Side-chain requirements of a minibinder against a DUF3168 domain-containing protein

A lone cysteine sits among helical leucines at the site studied here, on a DUF3168 domain-containing protein from Mycobacteriales. Its helix and the neighbouring strands form a largely nonpolar surface bordered by arginines and lysines.

Target sequence: MTEIYVPDDPLVPFEEFLAARLAAKFANVRVAQNLSEGWQPGSPPEVVLADDSGPMRYPVETLPQVRVTVWADGRTNARAIAGHALGLLLCVKVPGIAKVLPGTLLIDDRDDRTGGWFASFTVRTRVRTVPTTA

Starting binder, of 66 residues: MMLHEFVEKLLDEYGFSIDDQFEILFRFFEFIEDNYGMDDLNEEKLKYIFKKFVDENSDVRELIRQ

A model of the two together, with the target as the first chain:
């Protein structure tokens, strides 16, 4: 019987944490792993999470970057939500994630498809592997 | 007060505009990681480090409205 160590998914704990914490300051912000079909300016803002990959320190941990992208109907609104999310991730323990560190600085631009604005950054994470039986 | 709220308060008290605050926040935490590490942060430590961060970075100081 052989134990192996598999990567754990960083996006689930991030989604749960941000959904709960952002609701304290921003009404109706959706946190998800995909932008809603048909999202447009005037829709509630959405925080979209993606795993941008990262190095592995097998067997102990993976070091994925998590990309956080905020879609909103204006630059200031998108950046305000993104800044608050960044502050939360760096200052508050995210259950299930060993450590969250700054990643890449914000990219923001107008999204021609939707007519809205996005603001996007990454954080570097340390996520422990999960032992399992092979 | 939660630590993220304390940091937001520091940015407001120093006079950074809302449009600059994300970049300043990001650079501040890079400075913390590079010089002090990210463990055992509290309000007193954050206030001290933020003053150092501003004192050591003239481009950051130029964004403060006086």
């Amino acid at each position: 019987m052989t134990e192996i160590y598999v990567p754990d998914d960083p996006l689930v704990p991030f989604e749960e944490f941000l959904a709960a914490r952002l609701a304290a300051k921003f009404a109706n912000v959706r946190v998800a792993q995909n932008l809603s079909e048909g999202w447009q300016p005037g829709s509630p803002p959405e925080v979209v999470l993606a795993d941008d990959s990262g190095p592995m320190r097998y067997p102990v941990e993976t070091l994925p970057q998590v990309r956080v992208t905020v879609w909103a109907d204006g630059r200031t609104n998108a950046r305000a939500i993104a800044g608050h999310a960044l502050g939360l991730l760096l200052c508050v323990k995210v259950p299930g994630i060993a450590k969250v560190l700054p990643g890449t600085l914000l990219i923001d631009d107008r999204d021609d498809r939707t007519g809205g604005w996005f603001a996007s950054f990454t954080v570097r994470t340390r996520v422990r592997t999960v032992p399992t039986t092979a | 007060m939660m630590l993220h709220e304390f940091v937001e308060k520091l940015l407001d008290e120093y006079g950074f505009s809302i449009d600059d605050q994300f970049e300043i926040l990001f650079r501040f935490f890079e400075f913390i990681e590079d010089n002090y590490g990210m463990d055992d942060l509290n309000e007193e430590k954050l206030k001290y480090i933020f003053k150092k961060f501003v004192d050591e970075n003239s481009d950051v100081r130029e964004l403060i409205r006086q």

Every structure described is computed, and all binding outcomes are deduced from these models without any measurement.

In the starting design, helix 2 lays F22, L25, F26 and F29 across target residues including L86, L90, the cysteine C91 and L105, while H4 of helix 1 also meets C91. Binder residues E8, D19, E33 and D39 form salt bridges with the target's K25, R75, R124 and K99, respectively. Each variant is made by substitution in the best binder so far, termed the parent.

(1) The first variant changes E to W at position 33 and D to P at position 39, and its predicted binding is far weaker than the parent's. E33, in helix 2, rests against the target's L101 and P102 and pairs with R124, while D39, in a loop, pairs with K99. The variant cannot be placed reliably on the target. Losing both carboxylates is a plausible cause, although proline may also constrain the loop.

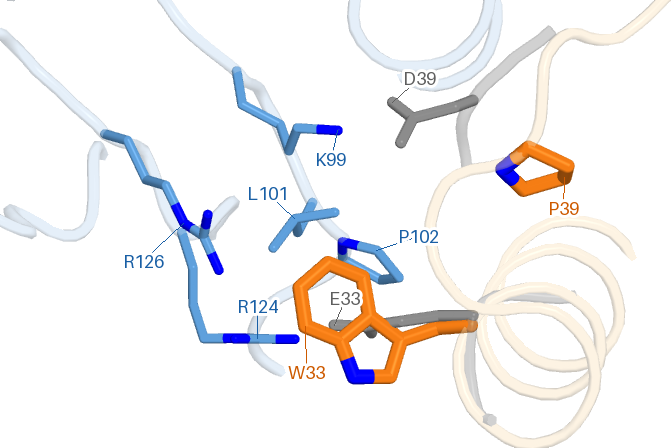
E to W at position 33 and D to P at position 39, overlaid on the parent's pose, with old side chains gray, new ones orange and target residues K99, L101, P102, R124 and R126 blue. In every panel, a dashed line is a polar contact in that particular model; the text counts only contacts that most of the models share.

(2) The computed outcome of changing E to D at position 33 is a large loss of target engagement. Aspartate keeps the charge but is one methylene shorter, and no dependable bound arrangement emerges. The bridge to the target's R124, or the packing beside it, seems to require glutamate's reach.

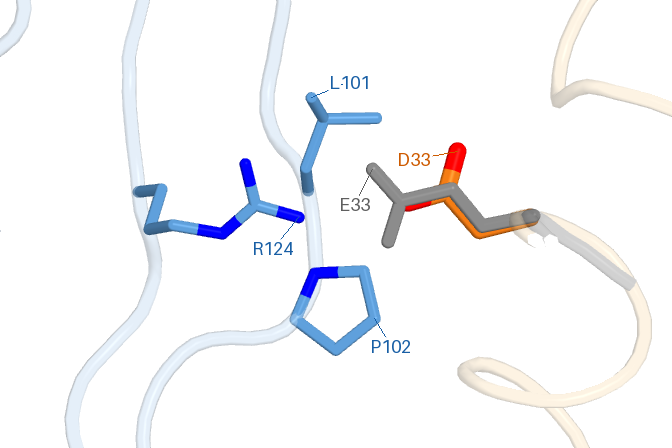
E to D at position 33, overlaid beside target residues L101, P102 and R124.

(3) With M to Y at position 2 and F to I at position 22 included, the binder is expected to underperform the parent badly. M2, in the opening loop, touches the target's V92, whereas F22 of helix 2 nestles among A82, G83, L86, L105 and F121. The variant's placement is uncertain. Branched isoleucine may fill the ring's space poorly, but neither substitution is tested alone.

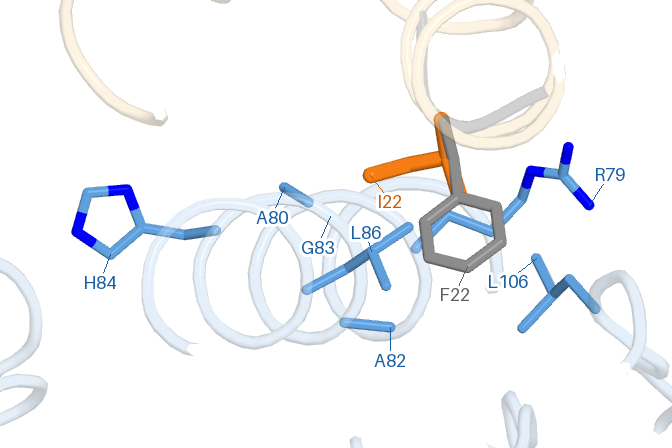
F to I at position 22, overlaid near target residues R79, A82, G83 and L86.

(4) Predicted affinity after changing H to A at position 4 and D to Y at position 19 is sharply reduced. H4 lies against the target's G87, L88, C91 and V92. D19, in helix 2, pairs with R75, hydrogen-bonds to T76 and makes a backbone hydrogen bond with R79. No convincing complex remains, and the lost histidine ring, the lost charge or both could be responsible.

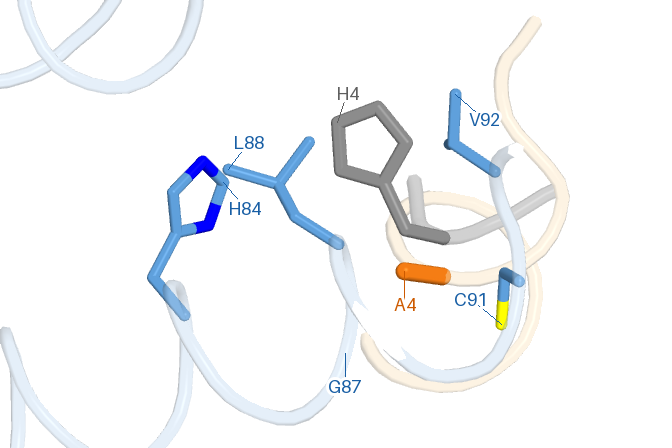
H to A at position 4, overlaid near target residues G87, L88, C91 and V92.

(5) The variant assessed here changes F to H at position 26 and D to Y at position 39, and its modelled binding is much weaker than the parent's. F26, midway along helix 2, covers the target's L86 and the strand from P102 to L105. Histidine is more polar, and tyrosine cannot reproduce the salt bridge to the target's K99. Either might explain why the variant finds no clear binding mode.

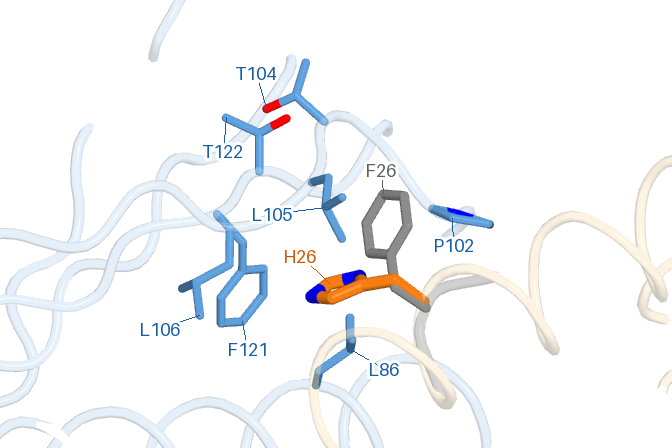
F to H at position 26, overlaid near target residues L86, P102, L105 and F121.

(6) The predicted outcome of changing E to K at position 44 is improved engagement. This helix 3 position makes no persistent contact with the target before or after, so the contacts do not explain the gain. Lysine might ease charge repulsion within the acidic binder. This variant becomes the parent.

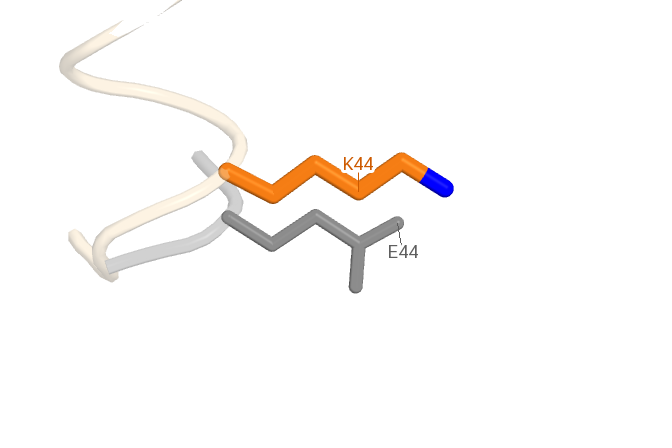
E to K at position 44, with no target residue near enough to be drawn.

(7) When E to D at position 33 is included alongside K44, the binder is expected to fall far short of the new parent. Here E33 leans on the target's P102 and still bridges to R124, and shortening it again leaves the complex ill defined. The repetition strengthens the inference that charge alone is insufficient.

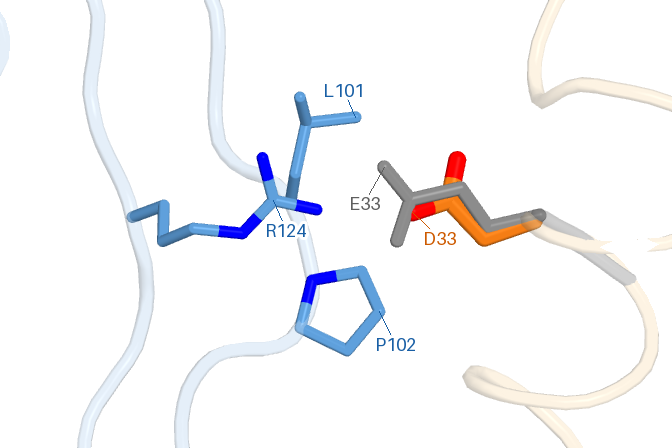
An overlay of E to D at position 33, with target residues L101, P102 and R124.

(8) Computed affinity after changing D to W at position 39 is greatly reduced. A bulky, neutral indole replaces the loop carboxylate that pairs with the target's K99, and the binder no longer docks convincingly. Unlike variants 1 and 5, this isolates position 39, and all three are consistent with a need for that salt bridge.

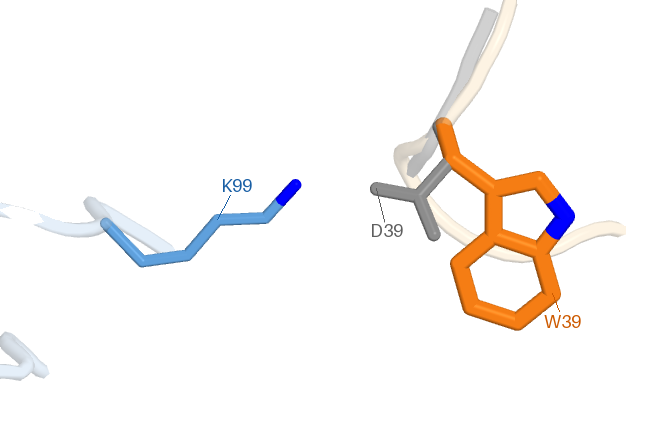
D to W at position 39, overlaid beside target residue K99.

(9) For the variant changing M to E at position 2 and L to N at position 3, predicted binding is far weaker than the parent's. In the parent, M2 meets the target's V92 and L3 of helix 1 meets C91. Both become polar, and their new contacts cannot be assigned. Lost nonpolar packing may be responsible, though the pair does not reveal at which position.

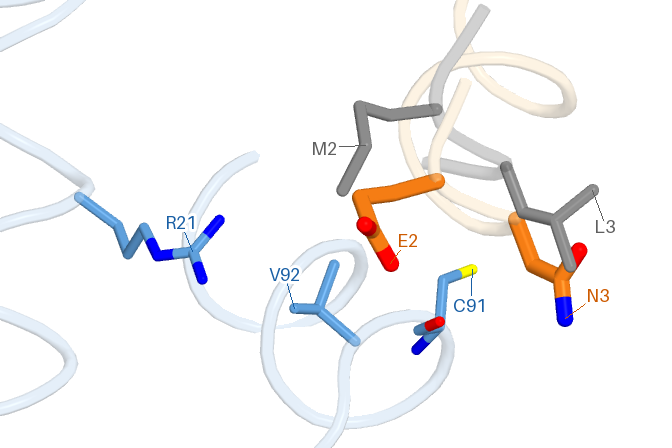
M to E at position 2 and L to N at position 3, overlaid near target residues R21, C91 and V92.

(10) The modelled result of changing D to Y at position 19 is a large loss of engagement. No trustworthy pose remains, so this half of variant 4 is damaging by itself. A compact carboxylate probably suits the polar cluster of the target's R75, T76 and R79 in a way that a large, neutral ring cannot.

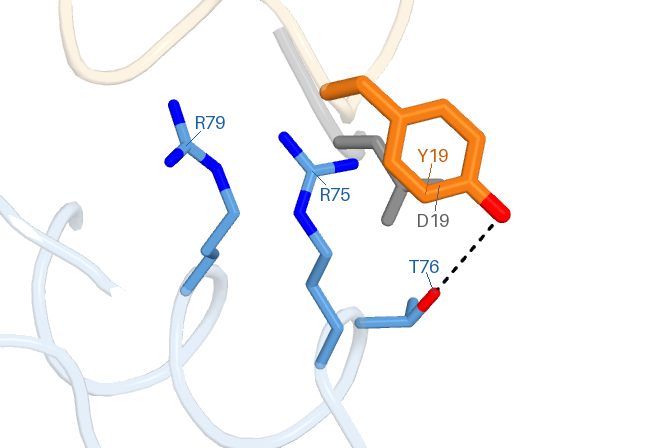
D to Y at position 19, with target residues R75, T76 and R79.

(11) Carrying M to Q at position 2 and L to W at position 3, the binder is predicted to trail the parent by a wide margin. The contacts with the target's V92 and C91 give way to an unresolved interface. Tryptophan is hydrophobic but may be too large for leucine's place, although glutamine's contribution cannot be separated.

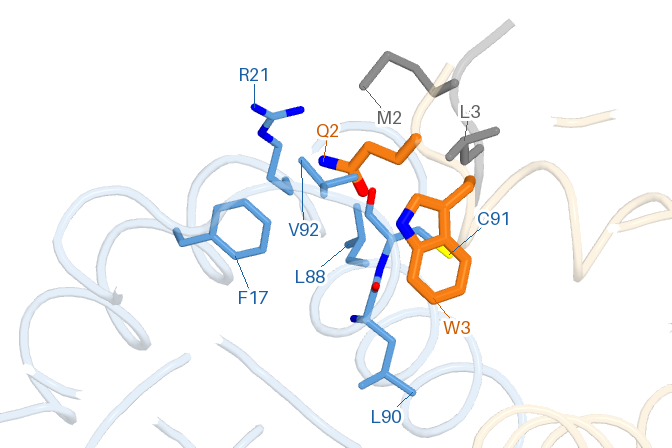
M to Q at position 2 and L to W at position 3, overlaid near target residues R21, L88, C91 and V92.

(12) Expected affinity after changing E to F at position 33 is severely reduced. Phenylalanine could in principle pack against the target's P102, but it offers R124 no countercharge, and no credible pose is found. Together with the tryptophan and aspartate variants, this suggests that both charge and length matter.

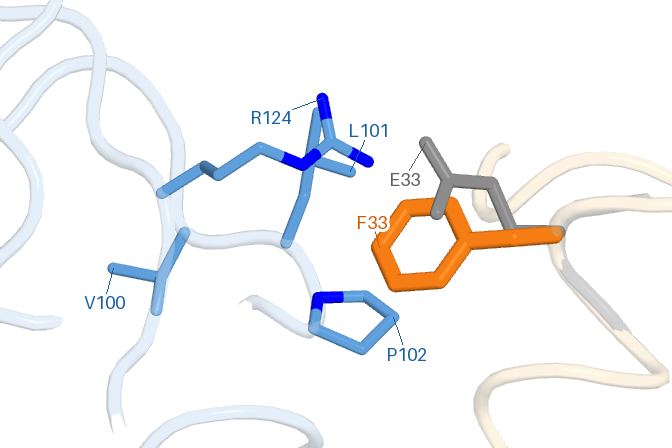
E to F at position 33, overlaid near target residues L101, P102 and R124.

(13) This variant changes L to Y at position 25, and its computed binding is much weaker than the parent's. L25 of helix 2 fits against the target's G83 and L86, where glycine allows the helices to approach closely. The variant lacks a reliable placement, perhaps because there is too little room for a ring and its hydroxyl.

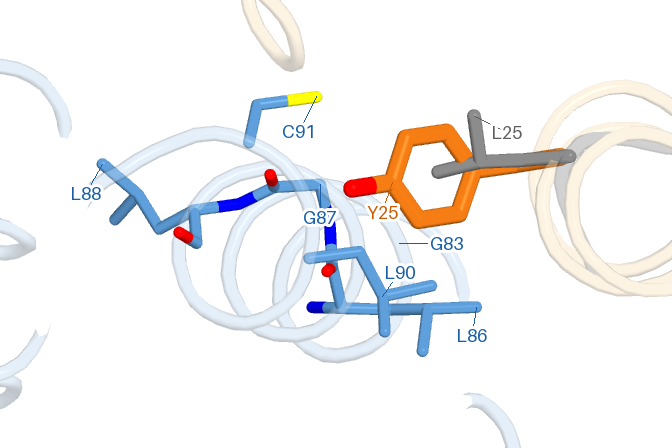
L to Y at position 25, overlaid near target residues G83, L86 and G87.

(14) The predicted effect of changing M to L at position 2 and E to I at position 23 is an improvement in engagement. In the parent, E23 of helix 2 only grazes the target's R79, whereas I23 settles against L105. Binder F26 also gains contact with the target's F121, while L2 gives up methionine's contact with V92 and finds no lasting partner. Broader hydrophobic packing is a plausible explanation, though neither substitution is isolated. Both are carried forward.

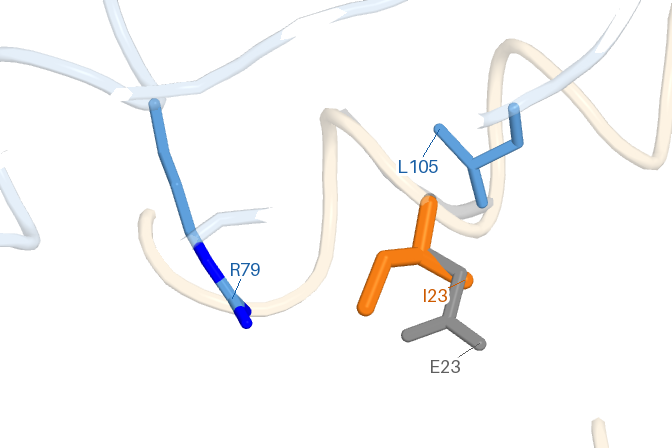
E to I at position 23, with target residues R79 and L105.

(15) With M to I at position 38 included, the binder is expected to perform far below the parent. M38 reaches from a loop to the target's L90, L101 and P102, but with isoleucine the bound geometry is uncertain. Since both residues are nonpolar, methionine's length and flexibility probably make the difference.

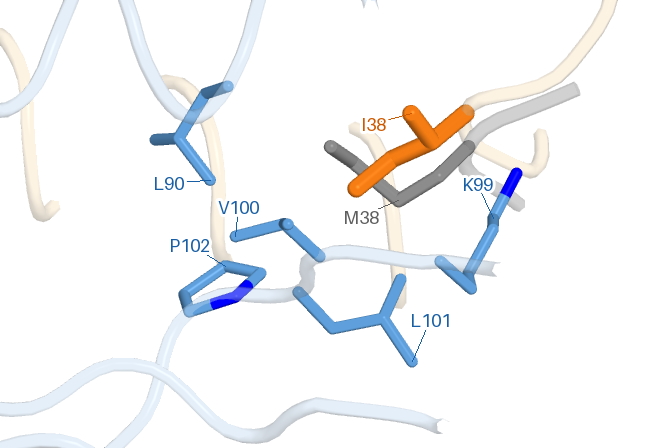
M to I at position 38, with target residues L90, L101 and P102.

(16) Predicted affinity after changing L to E at position 2 is improved. Where leucine has no stable partner, E2 forms a salt bridge with the target's R21, and binder F29 gains contact with P102. The added charge pair probably helps, and the substitution is kept. In hindsight, N3 is the likelier source of the loss in variant 9, although the parents differ.

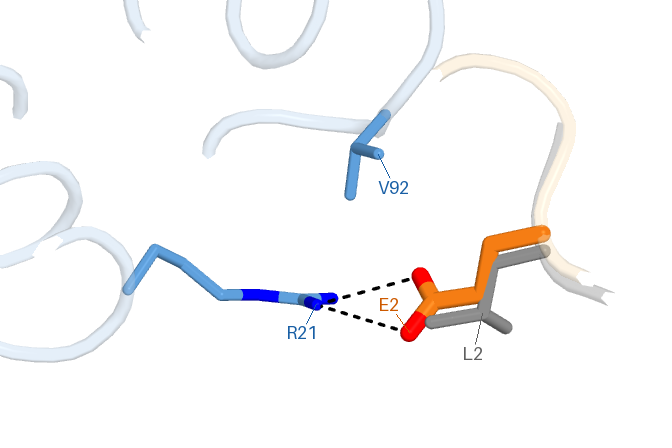
L to E at position 2, with target residues R21 and V92.

Variant 16 is the best design overall, with a confidently modelled interface and far better predicted binding than the start. Its net substitutions are M to E at position 2, E to I at position 23 and E to K at position 44.

Final sequence: MELHEFVEKLLDEYGFSIDDQFIILFRFFEFIEDNYGMDDLNEKKLKYIFKKFVDENSDVRELIRQ

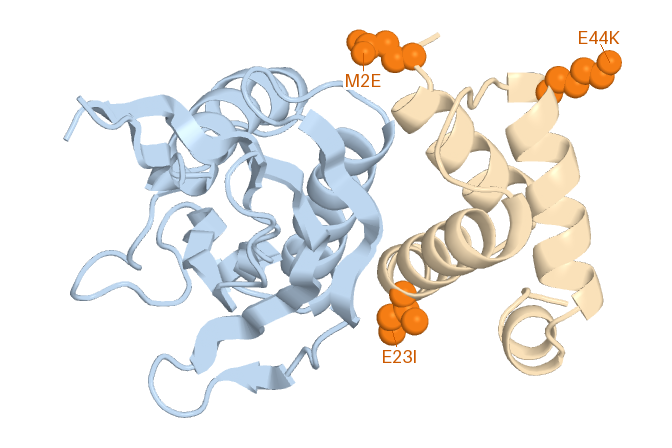
The whole final complex, with the target pale blue, the binder pale orange and side chains that differ from the start as orange spheres.

The predictions favor a closely fitted hydrophobic face on helix 2. Binder F22, F26 and F29 supply aromatic rings, and I23 and L25 aliphatic side chains, together covering the target's G83, L86, L90, P102, L105 and F121. Flexible M38 extends this face, while L3 and H4 lie against the target's C91. Single substitutions support leucine at 25 and methionine at 38. Positions 3, 4, 22, 23 and 26 are tested only in pairs, and the case for F29 rests on its contacts.

Around this face, the models favor acidic side chains matched to the target's basic border: E2 with R21, D19 with R75, E33 with R124, D39 with K99 and the untested E8 with K25. Lysine is preferred to glutamate at 44 without any evident contact. The changes to avoid are aromatic replacements for the acids at 19, 33 and 39, a shorter acid at 33, tyrosine at 25 and branched isoleucine at 38. Against this target, keeping a residue's charge or hydrophobicity appears insufficient unless its length and shape also fit.